# Mutating a minibinder against ParB

The target is the chromosome partitioning protein ParB from Burkholderiaceae.

Target sequence: MSTRYSRLIAPDREKFLDLLRREAQNRKKANPGQILSVYQNELAKSYSYSNWSMMHRHVSRMKQSQFDDFCSKVLANLRTNVANISLREQRPKVKCALFSPNIGYVAREFKDGDPQAIVLADATKIKAEMESNDVYYYNAGKVHMHKGYLKSGLFEIPLVAPRSEYLHWIEGFHQVNAAIELGMKVIPVGTSLALAQELKSLVGTANPTGSREQFDFSGCEATVM

Starting binder sequence: GHTLRIQKLDDHIRIRVRILEDGRERRLEERLSNDPGYALHALSLIMYPVLREEDYERFRPSLKEIYRFLEEPGEAELVIRF

The two are predicted to dock like this:
Amino acid sequence: MSTRYSRLIAPDREKFLDLLRREAQNRKKANPGQILSVYQNELAKSYSYSNWSMMHRHVSRMKQSQFDDFCSKVLANLRTNVANISLREQRPKVKCALFSPNIGYVAREFKDGDPQAIVLADATKIKAEMESNDVYYYNAGKVHMHKGYLKSGLFEIPLVAPRSEYLHWIEGFHQVNAAIELGMKVIPVGTSLALAQELKSLVGTANPTGSREQFDFSGCEATVM
Amino acid sequence: GHTLRIQKLDDHIRIRVRILEDGRERRLEERLSNDPGYALHALSLIMYPVLREEDYERFRPSLKEIYRFLEEPGEAELVIRF
Repeated sequence: MSTRYSRLIAPDREKFLDLLRREAQNRKKANPGQILSVYQNELAKSYSYSNWSMMHRHVSRMKQSQFDDFCSKVLANLRTNVANISLREQRPKVKCALFSPNIGYVAREFKDGDPQAIVLADATKIKAEMESNDVYYYNAGKVHMHKGYLKSGLFEIPLVAPRSEYLHWIEGFHQVNAAIELGMKVIPVGTSLALAQELKSLVGTANPTGSREQFDFSGCEATVM
Repeated sequence: GHTLRIQKLDDHIRIRVRILEDGRERRLEERLSNDPGYALHALSLIMYPVLREEDYERFRPSLKEIYRFLEEPGEAELVIRF
């Protein structure tokens, strides 16, 4: 639980509404696929208003005791959301993109159009496989760039093919390093569906069901494991 | 056997590969970035599908030597036979 919000005195109504407006703006920055008013209305709905305008009007006109109670509820909820982001990551989810077909020319185990899979990897295990890889290298500029993508809620999924004694690493050293440096404990990793169970045995997380909720795979044509 | 020639030039890396399998010869040439990590990874991706698995396994130990070569400044050529 963040102590930052534990002693926050109720601001005046204008400052409170600005705080909520900034929260909506931050949500838009994390997922810019919608206009600001969508995030404002969703925020208002989370506090039982039909839309932002109705919440704004009611907050502006409610009596001071009603405002104090509402403000305290909202601030407590914001405190809970900050604390729960690292525990549950309920919102926003990390939107994932999968490296797309035409990988048959780089991995003989894949053909164009073959079904793909995403394994939810334990960060420590995939880090060990990456750092021992024969072609592993670290590029600080690229890692910094991918940390920026992650902070914006976007993750480009690494792609690998397990072999008997190593991972054939097609793409994603920078993405894995960025994820680890930002403290992620589970990292989605892609492979062919045919190889997914082997990859899962090597690096899979112990809690795939609970970990899956941190990510949005709706744009990925793949079986999640 | 097979031969890989890696040539460091002013602004890029040139690789030339000769593959000899069952008396048949294949050649390929590619231009790579001169960033050592990028070039090594790209080389691996080029070599992996063109070689039989056993030949790629014989090639793999050379990757560390190749990386050290790519990190050294200056124009030069390295020949790997495997």

Every structure and binding outcome here is computed by a predictive model rather than measured.

## Step 1: L45I/Y56R

Binder L45 grazes target Y105, H168, W169 and I170, while binder Y56 brushes target R108 and Y166. What does L45I/Y56R do?

Prediction: The variant scores far below the starting sequence. It cannot be placed reliably on the target, so contacts offer no explanation.

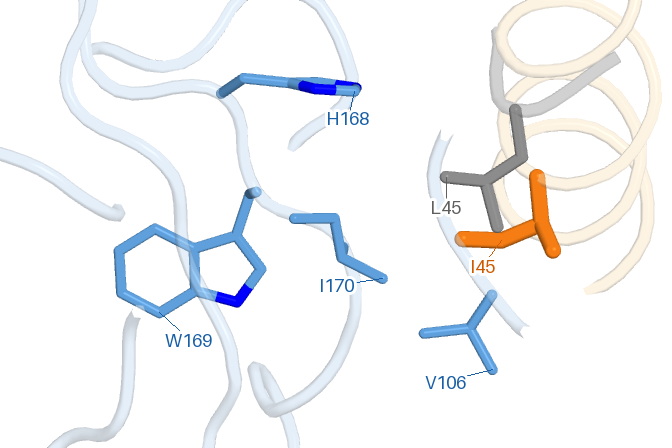
L45I near target H168, W169 and I170, with the old side chain gray, the new one orange and target residues blue. The close-ups each come from a single predicted structure, whose polar contacts are dashed; only those that persist from model to model count as bonds in the text.

## Step 2: L63K

Binder L63 rests against target D134 and V135. How does L63K fare?

Prediction: Predicted affinity falls sharply. No reliable binding mode emerges; leucine's hydrophobic contact may matter more than a possible charge pair.

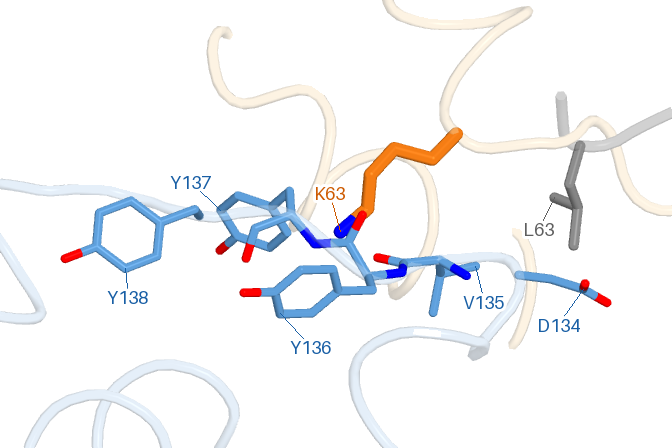
L63K overlaid on the parent's pose, near target D134 and V135.

## Step 3: Y67K

Binder Y67 has no consistent contact with the target. Does Y67K matter?

Prediction: Predicted affinity rises, and this variant becomes the parent sequence. The lysine only grazes target Y136, while binder R60 gains a salt bridge to target E165, so the benefit may be indirect.

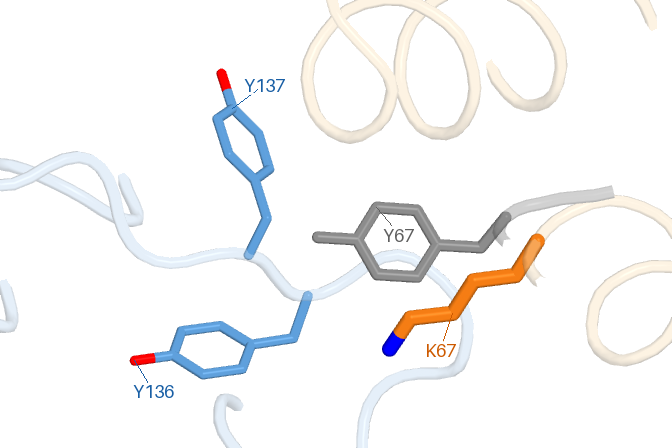
Y67K beside target Y136 and Y137.

## Step 4: S44K

In the binder's first helix, S44 sits against target V135. What follows from S44K?

Prediction: This design is predicted to bind much more weakly. Its placement is uncertain, but a long, positive side chain plausibly fits poorly here.

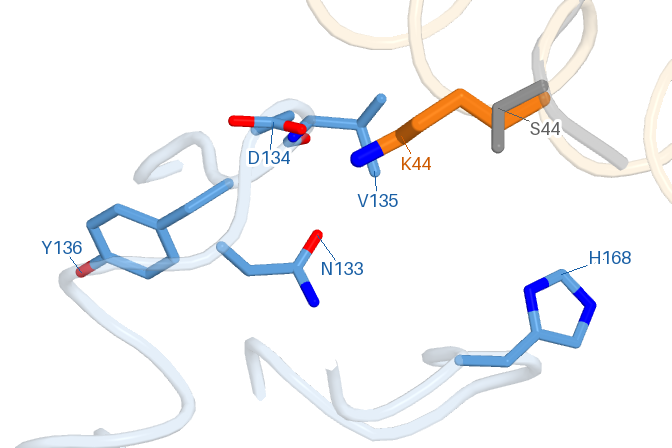
S44K overlaid on the parent's pose, near target D134, V135 and H168.

## Step 5: Y38L/P49K

Binder Y38 lightly touches target Y137, and binder P49 leans on target R108. Where does Y38L/P49K rank?

Prediction: It scores below the parent sequence. The leucine settles against Y137, but the lysine finds no lasting partner. Losing proline's contact may outweigh the added packing.

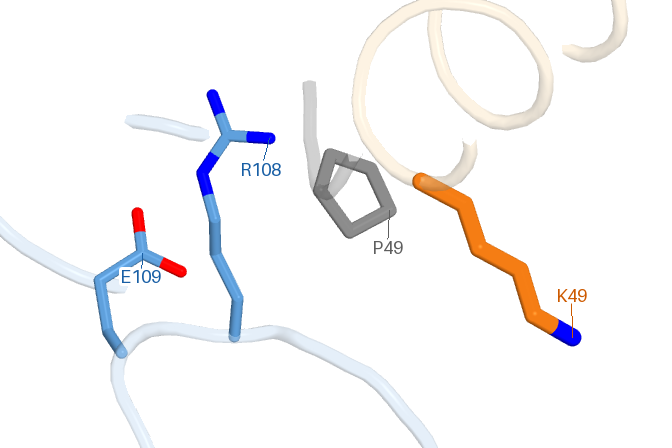
P49K near target R108 and E109.

## Step 6: L45N/P49S

Binder L45 lies against target I170, and binder P49 against target R108. What happens when L45N/P49S makes both polar?

Prediction: Predicted affinity is much higher, and both mutations are kept. The asparagine hydrogen-bonds to target H168 and the I170 backbone. The serine meets target Y105 and hydrogen-bonds to the V106 backbone. Binder E30 and H41 gain hydrogen bonds too. Short polar side chains seem to suit this exposed target backbone, though neither mutation can be credited alone.

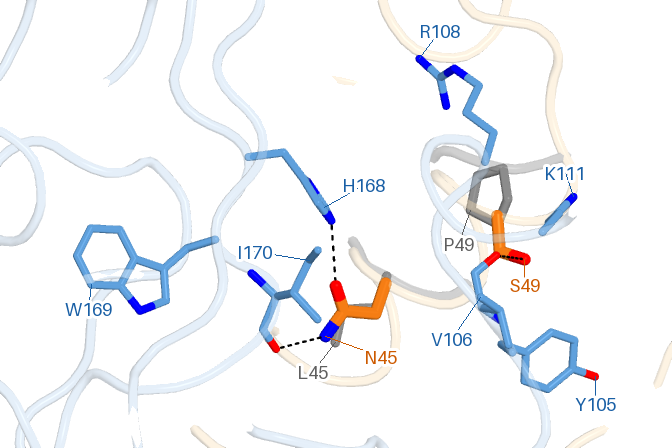
L45N/P49S among target Y105, V106, H168 and I170.

## Step 7: Y48R/E53D

Binder Y48 nestles among target A107, R108, E109, R163, Y166 and H168, while binder E53 forms a salt bridge with R163. What is the effect of Y48R/E53D?

Prediction: Predicted affinity falls. The arginine pairs with target E109 but sits near the positive R108 and R163, and the shorter aspartate loses the salt bridge. Repulsion and reduced reach may both contribute.

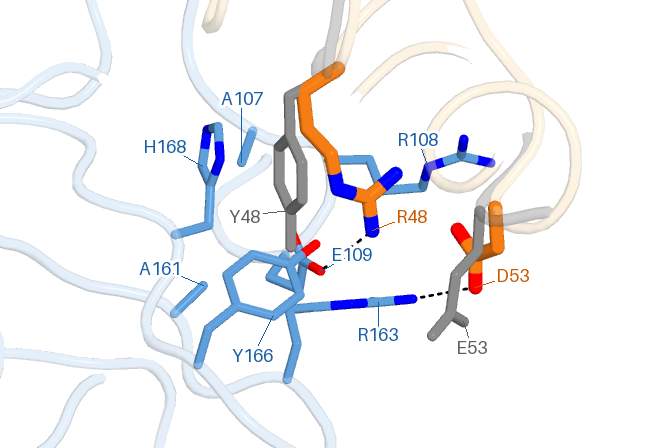
Y48R/E53D near target R108, E109 and R163.

## Step 8: I46Q/E53P

Binder I46 contacts target Y105, and binder E53 pairs with target R163. How does I46Q/E53P compare?

Prediction: The variant is predicted to bind more weakly. The glutamine makes no stable contact, and the proline touches target R108 but cannot form a salt bridge. Binder E30 and S49 also lose Y105, probably adding to the cost.

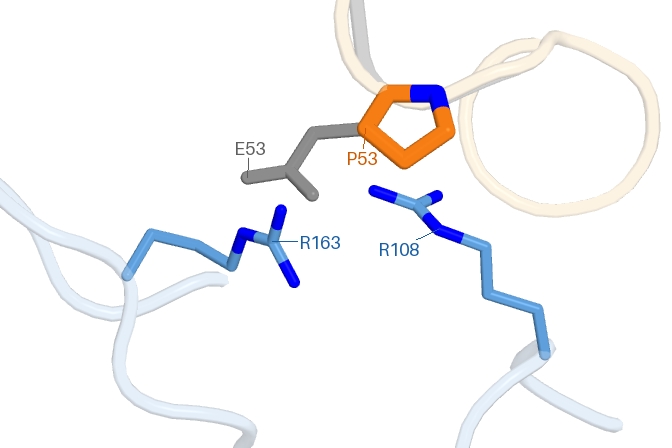
E53P beside target R108 and R163.

## Step 9: G37R/S49Q

Binder G37 skims target Y137, while binder S49 engages target Y105 and the V106 backbone. What might G37R/S49Q do?

Prediction: Predicted affinity is lower. The arginine reaches target Y137 and hydrogen-bonds to the Y138 backbone, but the glutamine loses serine's bond to V106, perhaps because it is too long.

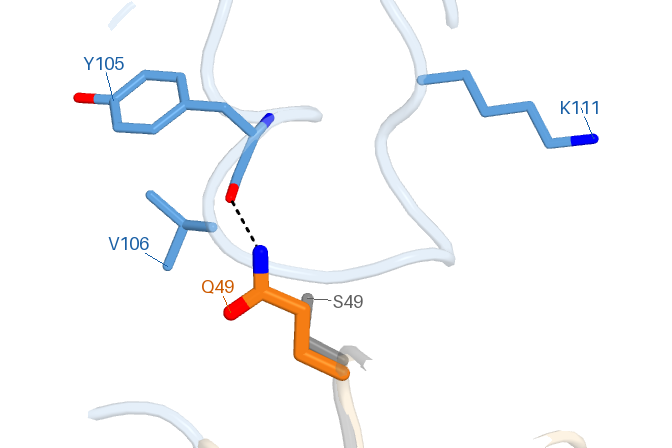
S49Q near target Y105, V106 and K111.

## Step 10: Y38E/S44D

Binder Y38 now lies against target K142, and binder S44 grazes target V135 and H168. What comes of adding two acids with Y38E/S44D?

Prediction: The design is predicted to bind more tightly and becomes the parent sequence. The glutamate contacts target Y137 and forms a salt bridge with K142, while the aspartate fits against V135. Charge pairing and closer packing could each help.

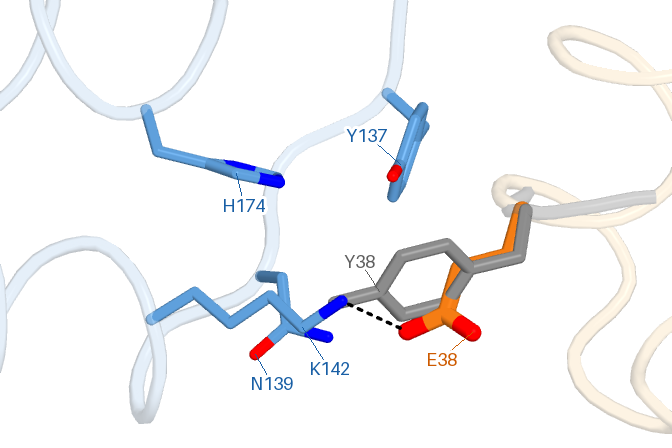
Y38E near target Y137, N139 and K142.

## Step 11: Y56W

Binder Y56 rests on target Y166. What does the larger ring of Y56W change?

Prediction: It scores below the parent sequence. The tryptophan hydrogen-bonds to Y166, while binder E57 loses its own bond to that residue. With nearby contacts both gained and lost, the cause is unclear.

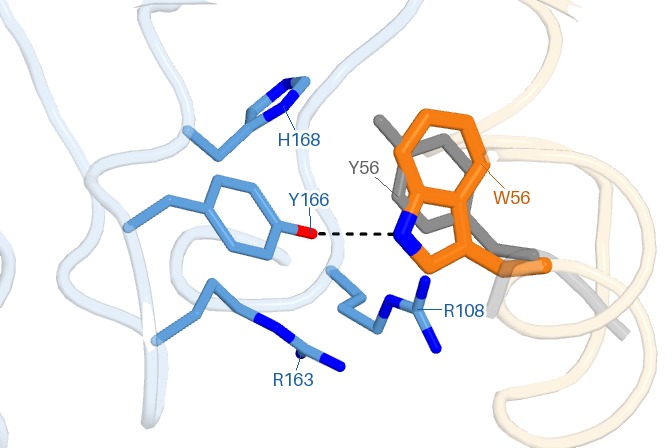
Y56W near target R108, R163 and Y166.

## Step 12: E38F/L40Y

Binder E38 engages target Y137 and K142, and binder L40 sits on target V135. How do the aromatics of E38F/L40Y fare?

Prediction: Predicted affinity falls steeply. No dependable complex is modelled, so a lost salt bridge and crowding at V135 are only possible explanations.

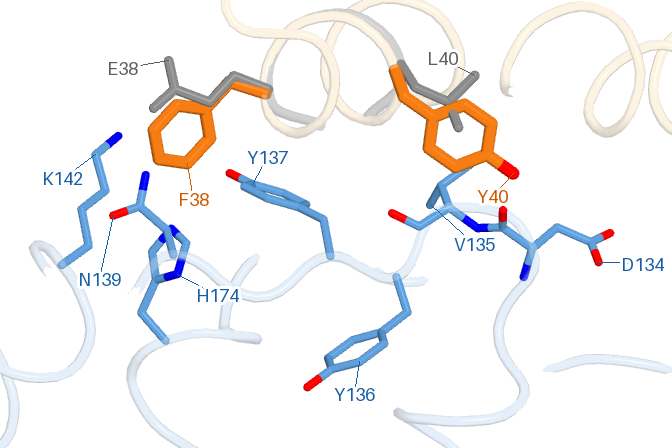
E38F/L40Y overlaid on the parent's pose, near target V135, Y137 and K142.

## Step 13: E38W/R60W

Binder E38 pairs with target K142, while binder R60 pairs with target D134 and leans on Y166. What about E38W/R60W?

Prediction: This variant scores far below the parent sequence. Its position on the target is unresolved, but tryptophan can supply neither salt bridge, which may be the reason.

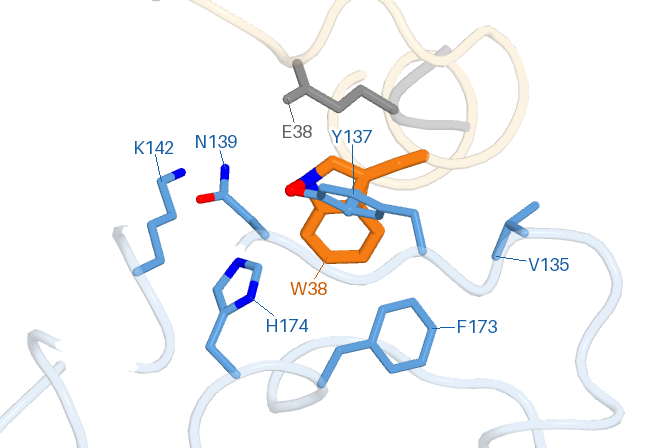
E38W near target Y137, K142 and F173.

## Step 14: Y48R/L63R

Binder Y48 hydrogen-bonds to target R108 and E109, and binder L63 adjoins target D134 and V135. Which way does Y48R/L63R go?

Prediction: Predicted affinity is far lower. The arginines form salt bridges with E109 and D134, yet binder R48 lies near the positive target R163, and binder E30 and I46 lose target Y105. The new pairs apparently cannot offset those costs.

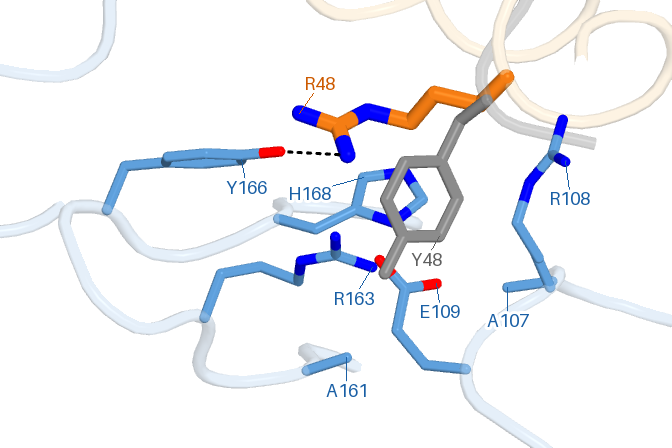
Y48R among target E109, R163, Y166 and H168.

## Step 15: D44T/K67R

Binder D44 contacts target V135, and binder K67 brushes target D134 and Y136. What does D44T/K67R bring?

Prediction: Predicted affinity falls. The threonine keeps the V135 contact, and the arginine hydrogen-bonds to the backbones of D134 and Y136. Binder E53, E57 and L63 lose packing, suggesting that the second helix sits less snugly.

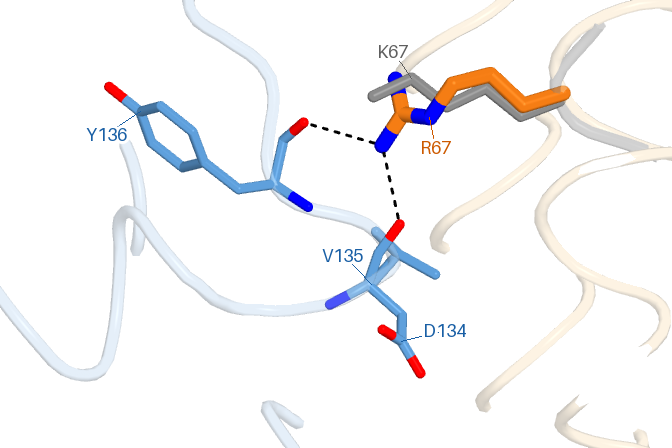
K67R beside target D134, V135 and Y136.

## Step 16: L51E/L63F

In a binder loop, L51 just reaches target R108, while binder L63 meets target D134 and V135. Where does L51E/L63F land?

Prediction: It is predicted to bind more weakly. The glutamate has no regular partner, and the phenylalanine retains only V135. Hydrogen bonds shift elsewhere too, so the binder may be seated differently.

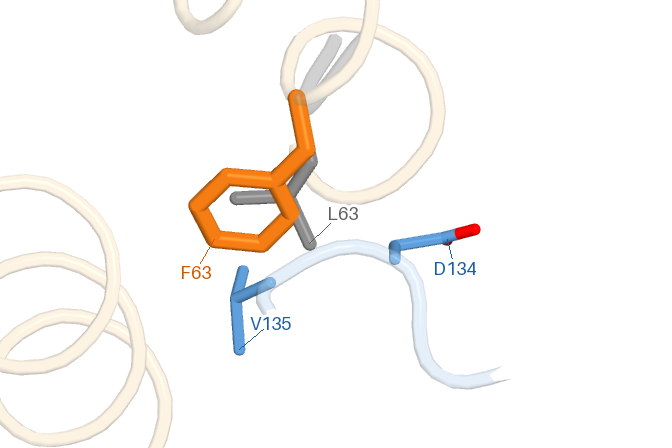
L63F beside target D134 and V135.

## Step 17: E30Y/S49F

Binder E30 hydrogen-bonds to target Y105, and binder S49 to target V106 and K111. What results from E30Y/S49F?

Prediction: The pair scores below the parent sequence. The new tyrosine makes no sustained contact, and the phenylalanine simply rests on V106. The missing hydrogen bonds are a likely cause.

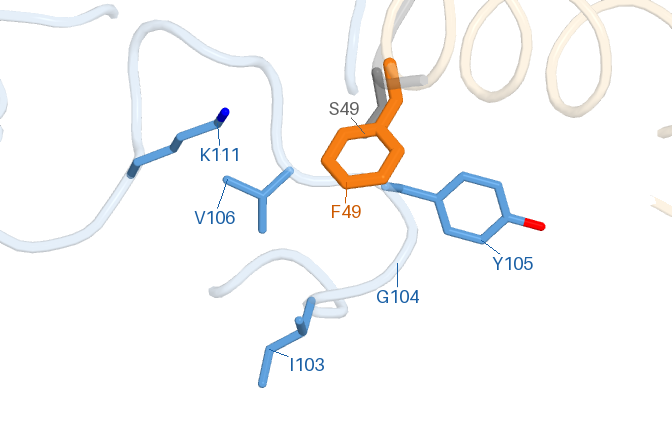
S49F near target Y105, V106 and K111.

## What the predictions favor

The best design overall comes from step 10 and carries Y38E/S44D/L45N/P49S/Y67K. Its predicted affinity is far higher than that of the starting sequence, and its interface is modelled with confidence.

Final sequence: GHTLRIQKLDDHIRIRVRILEDGRERRLEERLSNDPGEALHALDNIMYSVLREEDYERFRPSLKEIKRFLEEPGEAELVIRF

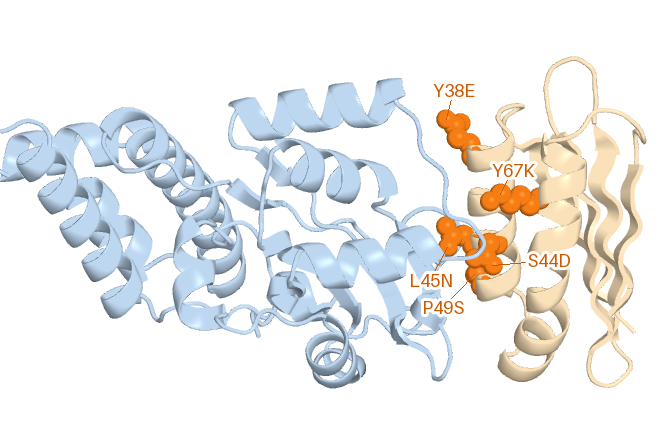
The final complex, with the target pale blue, the binder pale orange and side chains that differ from the start as orange spheres.

On the binder's first helix, the predictions favor short polar side chains at 45 and 49, which hydrogen-bond to the target backbone at I170 and V106. They also favor acids at 38, facing target K142, and at 44, beside target V135. These preferences all rest on paired mutations. Binder Y48 supplies a ring and hydrogen bonds around target R108 and E109, while binder H41, never varied, sits among target V135, Y137 and F173.

Around this core, the favored binder keeps leucines at 40 and 63 against target V135, and E30 and I46 against target Y105. Its second helix offers E53 and R60 to target R163 and D134, respectively, with tyrosine at 56 and lysine at 67.

The predictions argue against positive charge at binder positions 44, 48 and 63, long or bulky side chains at 49, and giving up the salt bridges at 38, 53 and 60.